A nanobody against an ACT domain-containing protein from Duganella

The starting design was a 117-residue nanobody that sat with all three CDR loops against the strands and neighbouring loops of its target, an ACT domain-containing protein from Duganella. Nothing was measured in a laboratory: the structures were computed, and every outcome is a prediction.

The target sequence, possibly one domain of the full protein: MKPTEKSYRFCLEPDAPIATLEQVLAIVRRLDLDLQALRTTATPGGVEVLLRLASMEPEPLTLCRMRLHNLVGVLPIRESQV

The starting nanobody: QVQLAESGGGLVQPGGSLRLSCSASGGTDDIYFMGWYRQAPGKQRELVASILISPSGSTNYADSVKGRFTISRDNVEKRVYLEMNNLKPEDTAVYYCNAREVGTEYWGQGTQVTVSS

Predicted starting complex, target first:
Amino acid sequence: MKPTEKSYRFCLEPDAPIATLEQVLAIVRRLDLDLQALRTTATPGGVEVLLRLASMEPEPLTLCRMRLHNLVGVLPIRESQV
Amino acid sequence: QVQLAESGGGLVQPGGSLRLSCSASGGTDDIYFMGWYRQAPGKQRELVASILISPSGSTNYADSVKGRFTISRDNVEKRVYLEMNNLKPEDTAVYYCNAREVGTEYWGQGTQVTVSS
């Protein structure tokens, strides 16, 4: 049985990017998702994030995307399969 | 691929005004940032003004242009404007449109702005 992997790309608004990133990681932790990669890059428009997650079940990944989308300071998320 | 088209540059007297326009075409749905940079002869390219493509629409300006320049966007298309008022000779530069999606930047060809008597 193979785990499902998803890659999420989004920008954190520059006002409080560290606090927002903490909220992102708290969601990942509460859903017990496997963090495969986290990359951040500072830009004039905010902090760009590449977040790769794995789960043995697909439902936590779907819920994660929904919760991330609702965070203040997270710009529209692009999802892709790994 | 995103392509950017600038317009509105030209020659103007000190104290005058210009309006620059930049439109983005192609696969633009993932653009989260658009802005204007400028480069004067012998100087480094600098960010002049930017706007987030988000409900907040947060803007940012270089200190040298605050109160004189205003960036705005079209609600319908990926298009931004730079209203430049009270222009000074030191604003003379090539102005470049910039757009960003995560991991990728796009640049226009540039439009010349010259402020001279």

Residues are numbered sequentially along each chain, without an antibody numbering scheme. In the binder's CDR1, Asp30 formed a salt bridge with the target's Arg78. Tyr32 lay among the target's Cys11, Gly45, Glu48 and Leu75 and hydrogen-bonded to Thr43 and Glu48, while Phe33 covered its Pro44 and Gly45. In CDR2, Leu52 rested against the target's Glu13 and Gly45, and Ser56 hydrogen-bonded to that glutamate. In CDR3, Arg100 touched the target's Thr43 and formed a salt bridge with Glu48. Val102 met the target's Arg9, Phe10 and Glu48, and the backbone of Gly103 gave Glu48 another hydrogen bond.

Each step made one or two substitutions in the baseline, the leading design at that moment, and was compared with it.

Step 1. With F33P in CDR1, predicted binding was far weaker, and the nanobody could no longer be placed with confidence. The phenylalanine had offered a broad, flat face to the target's Pro44 and Gly45. Proline has much less reach and restricts the backbone, so it may have both uncovered that loop and distorted CDR1.

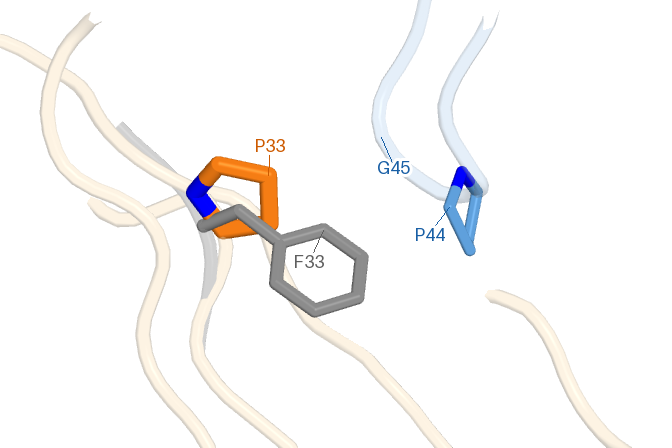
F33P laid onto the earlier pose beside target Pro44 and Gly45, with the old side chain gray, the new one orange and target residues blue. Dashes in these pictures mark polar contacts in a single prediction; the discussion ignores those that don't recur across predictions.

Step 2. V102D, in CDR3, came out far behind in the prediction, with no reliable pose. Valine had made nonpolar contact with the target's Arg9, Phe10 and Glu48. Aspartate might seem a partner for the arginine, but it would also bring a negative charge close to Glu48 and is costly to shield from water, which probably counted for more.

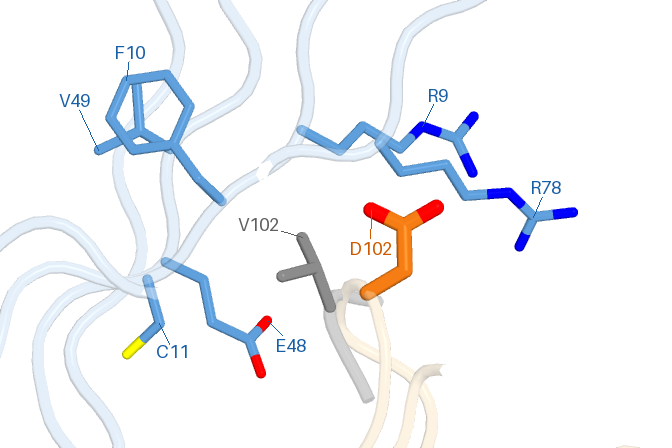
V102D overlaid on the earlier pose, near target Arg9, Phe10 and Glu48.

Step 3. S58Y and V102W together were predicted to bind more tightly, and this design became the baseline. In CDR2, Ser58 had only grazed the target's Glu13, whereas tyrosine reached Pro14. In CDR3, Trp102 kept the valine's three partners, added the target's Val49 and Leu50, and hydrogen-bonded to the backbone of Val49. Tryptophan suits such a strand surface because it combines a wide nonpolar face with a hydrogen-bond donor. This step alone could not divide the credit between the two substitutions.

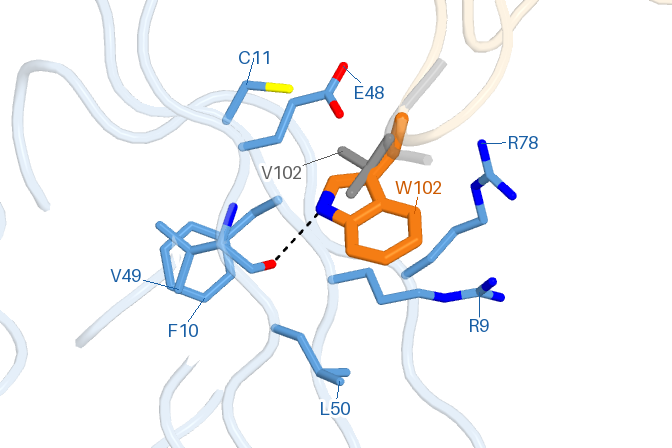
V102W among target Arg9, Phe10, Glu48, Val49 and Leu50.

Step 4. Combining Y32E with Y58I left predicted binding far weaker and the pose uncertain. Tyr32 had supplied a ring against the target's Cys11, Gly45 and Leu75, plus hydrogen bonds to Thr43 and Glu48. Glutamate removed the ring and would set one acid beside another. That seemed the likelier cause, although the binder also lost the tyrosine that had touched the target's Pro14.

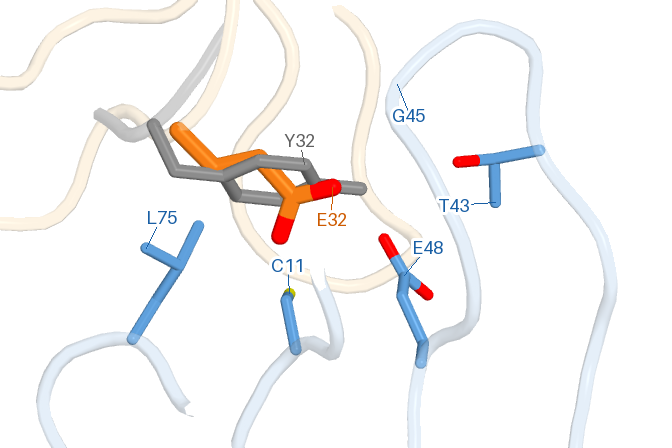
Y32E placed on the earlier pose, with target Cys11, Thr43, Gly45, Glu48 and Leu75.

Step 5. The pair S56A and R100L fell far behind in the prediction and gave no dependable placement. Alanine lacks the hydroxyl that Ser56 had offered the target's Glu13, and leucine cannot replace the salt bridge from Arg100 to the target's Glu48. Two acidic target residues thus lost polar partners at once, and either loss could have contributed.

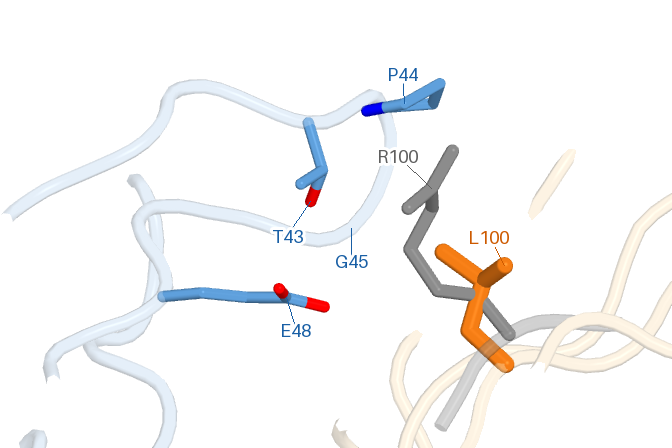
R100L near target Thr43, Pro44, Gly45 and Glu48.

Step 6. R100G alone was predicted to bind far more weakly, again without a trustworthy pose. Glycine removed both the charge that had paired with the target's Glu48 and the long side chain that had lain against Thr43, and it may have loosened CDR3. Losing the arginine was therefore damaging even with Ser56 intact, although its charge and shape were not separated.

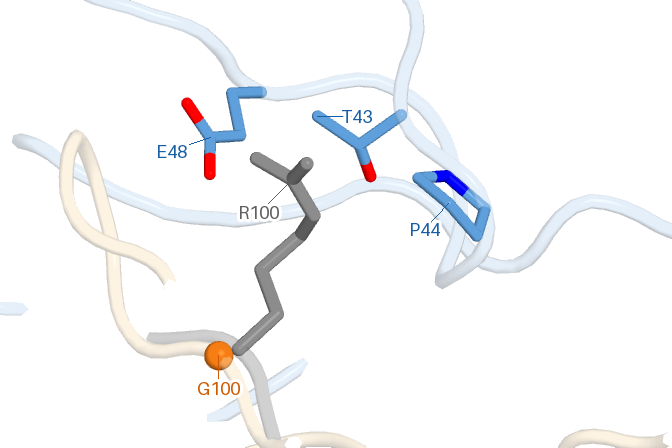
R100G beside target Thr43, Pro44 and Glu48.

Step 7. D30Y, in CDR1, came out about level in the prediction and was not kept. The salt bridge to the target's Arg78 gave way to a ring lying along Pro76, Ile77 and Arg78. Elsewhere, the binder's Glu101 took up a salt bridge with Arg78, and its Tyr58 gained a hydrogen bond to the target's Asp15. These new contacts plausibly offset the one lost.

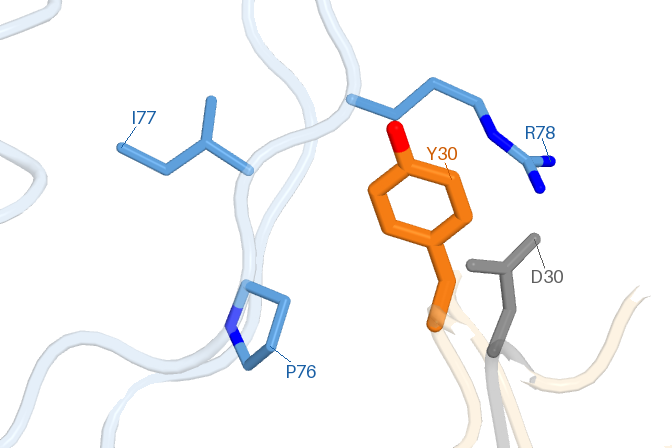
D30Y alongside target Pro76, Ile77 and Arg78.

Step 8. When L52Y was paired with Y58T, predicted binding became far weaker and no convincing pose remained. In the baseline, Leu52 fitted against the target's Glu13, Pro14 and Gly45, and Tyr58 also touched Pro14. A long, rigid tyrosine at 52 may have crowded the space between those two target loops, but the effect of shortening residue 58 could not be separated from it.

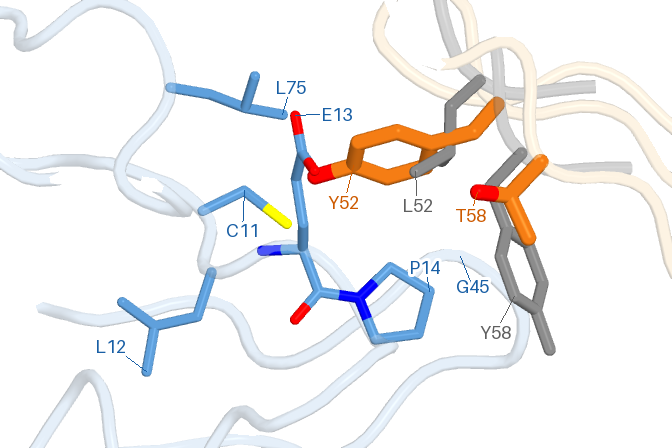
L52Y and Y58T, with target residues including Glu13, Pro14 and Gly45.

Step 9. F33W left predicted binding essentially unchanged, so phenylalanine stayed. Tryptophan covered the same target residues, Pro44 and Gly45, and found no new partner. Either aromatic face apparently served this loop, and the extra size brought no evident benefit.

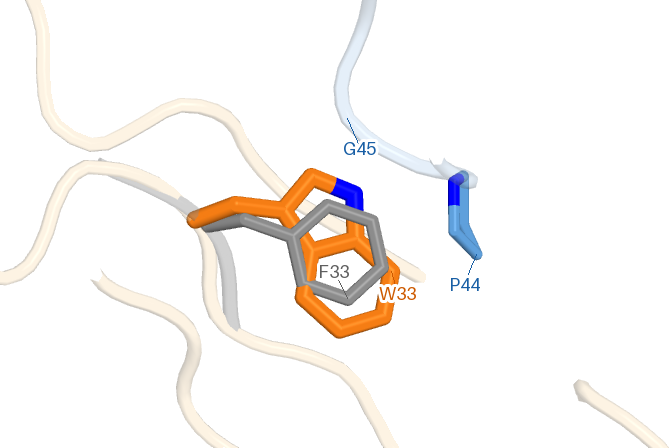
F33W against target Pro44 and Gly45.

Step 10. Y58V made little difference to predicted binding, and the baseline kept its tyrosine. Valine lost the contact with the target's Pro14 and made no other lasting one. That contact therefore seemed dispensable, which pointed toward the substitutions at binder positions 32 and 52 as the main trouble in steps 4 and 8.

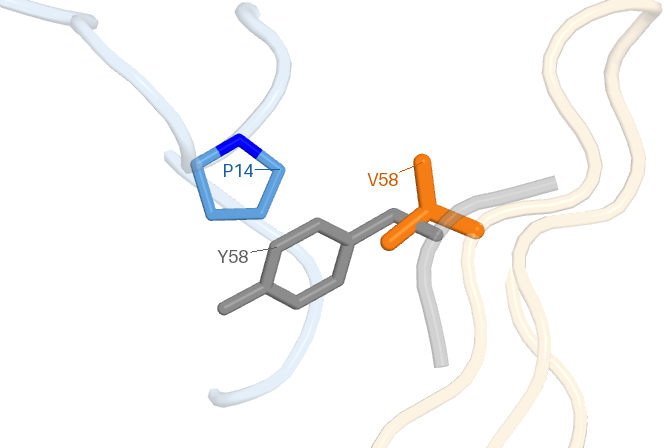
Y58V near target Pro14.

Step 11. With Y32G, the nanobody came out far behind in the prediction and its position became unresolved. Glycine gave up the ring's contacts around the target's Cys11 and Leu75, along with the hydrogen bonds to Thr43 and Glu48. No charge had been introduced this time, so losing the tyrosine appeared sufficient to undermine the interface.

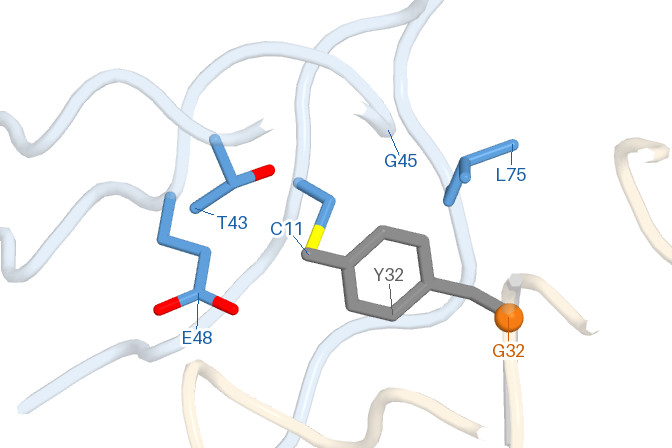
Y32G overlaid on the earlier pose, among target Cys11, Thr43, Gly45, Glu48 and Leu75.

Step 12. W102V, a return to the starting residue, was predicted to bind more weakly. Valine still met the target's Arg9, Phe10 and Glu48, but it lost Val49, Leu50 and the backbone hydrogen bond. Because the binder's Tyr58 stayed in place, this isolated the tryptophan's contribution and suggested that it had supplied most of the gain in step 3.

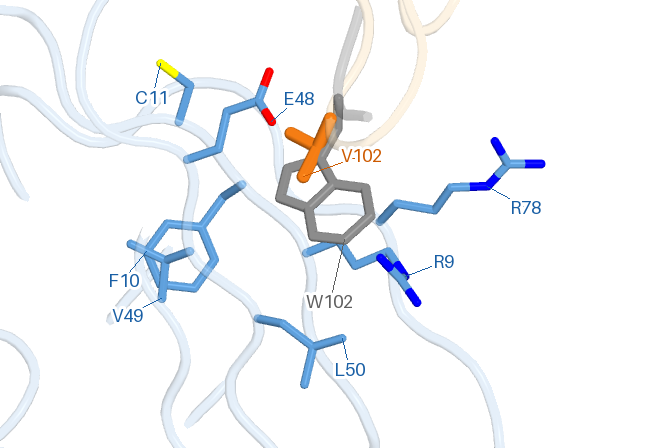
W102V with target Arg9, Phe10, Glu48, Val49 and Leu50.

Step 13. S56Y together with E101M came out behind in the prediction. Ser56 had hydrogen-bonded to the target's Glu13, whereas tyrosine merely brushed Glu13 and Val72. Binder residue 101 hardly met the target's Glu48, whether as glutamate or methionine. The lost hydrogen bond was the clearest change, suggesting that the longer side chain misplaced its hydroxyl, but neither substitution was tested alone.

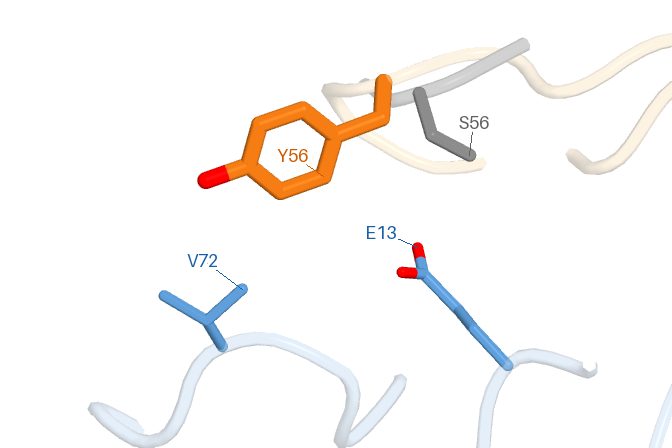
S56Y near target Glu13 and Val72.

Step 14. For D30S with W102N, predicted binding was far weaker, and the complex had no well-defined arrangement. Serine gave up the salt bridge to the target's Arg78, while small, polar asparagine could not cover the surface from Arg9 to Leu50 as tryptophan had. Position 30 had tolerated a change in step 7, so position 102 was the likelier, though unproven, cause.

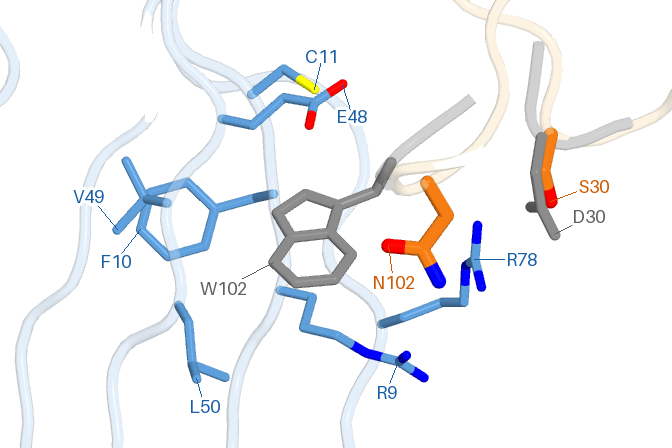
W102N and D30S laid onto the earlier pose, with target residues including Arg9, Phe10, Glu48, Val49, Leu50 and Arg78.

Step 15. L52V was predicted to bind more tightly and became the new baseline. Valine kept the contacts with the target's Pro14 and Gly45 but no longer pressed against Glu13. In this design the binder's Ser54 joined Ser56 in hydrogen-bonding to Glu13, so the shorter side chain may have left the glutamate room to meet polar partners. A tight space would also fit the result with tyrosine in step 8.

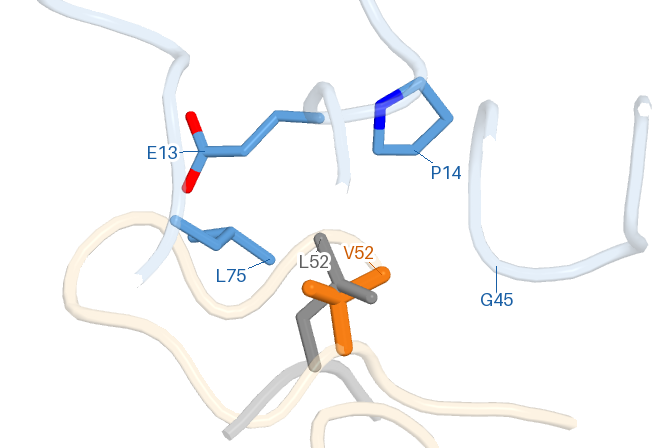
L52V among target Glu13, Pro14, Gly45 and Leu75.

Step 16. F33V combined with E101Y finished far behind in the prediction. Valine at 33 still touched the target's Gly45 but lost Pro44, while residue 101 remained only marginally in contact with Glu48. Incomplete cover of Pro44 would agree with the proline and tryptophan results at position 33, although the tyrosine at 101 may have shared responsibility.

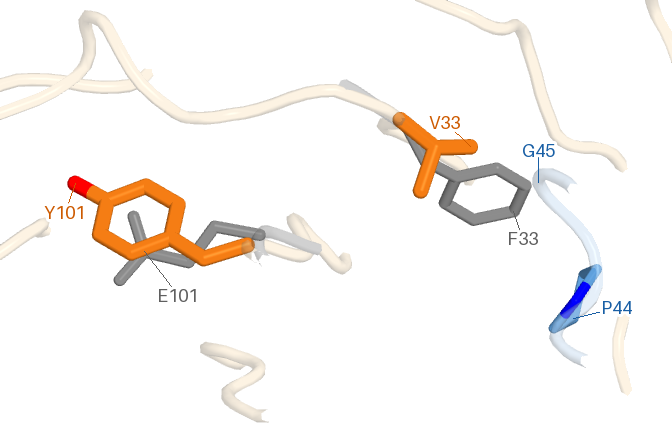
F33V and E101Y, with target Pro44 and Gly45.

The best design overall came from step 15 and carried L52V, S58Y and V102W. It came out far ahead of the starting nanobody in the prediction, with moderate confidence in the modelled interface.

The final sequence: QVQLAESGGGLVQPGGSLRLSCSASGGTDDIYFMGWYRQAPGKQRELVASIVISPSGYTNYADSVKGRFTISRDNVEKRVYLEMNNLKPEDTAVYYCNAREWGTEYWGQGTQVTVSS

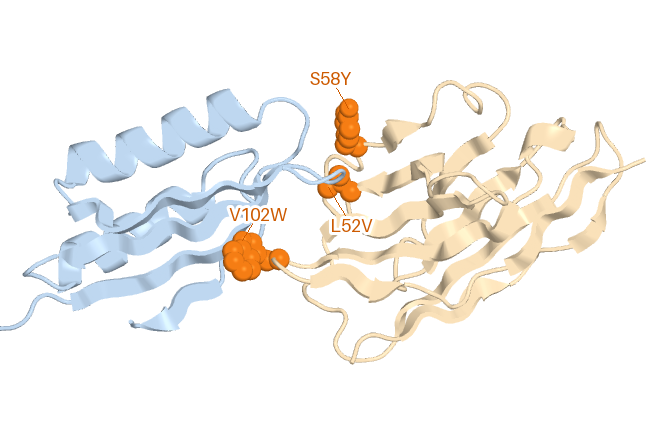
The whole final complex, with the target pale blue, the binder pale orange and side chains that differ from the start as orange spheres.

Against this target, the predictions favored three aromatic anchors on the binder. Tyr32 combined ring contacts with hydrogen bonds to the target's Thr43 and Glu48, phenylalanine or tryptophan at 33 covered its Pro44 and Gly45, and Trp102 spanned its strands and bonded to the Val49 backbone. They also favored arginine at binder position 100, although in the final model it lay against the target's Thr43 and Pro44 without the earlier salt bridge, so charge may not have been its whole role.

In CDR2, the predictions favored a compact nonpolar valine at 52, with small hydroxyl side chains nearby to meet the target's Glu13. Binder positions 30 and 58 were more permissive. The changes to avoid were stripping the side chain from 32 or 100, putting proline at 33, and placing an acid at 102 near the target's Glu48. On the less certain evidence of paired substitutions, the predictions also argued against an acid at 32, valine at 33, a small polar residue at 102, and bulky rings at 52 or 56.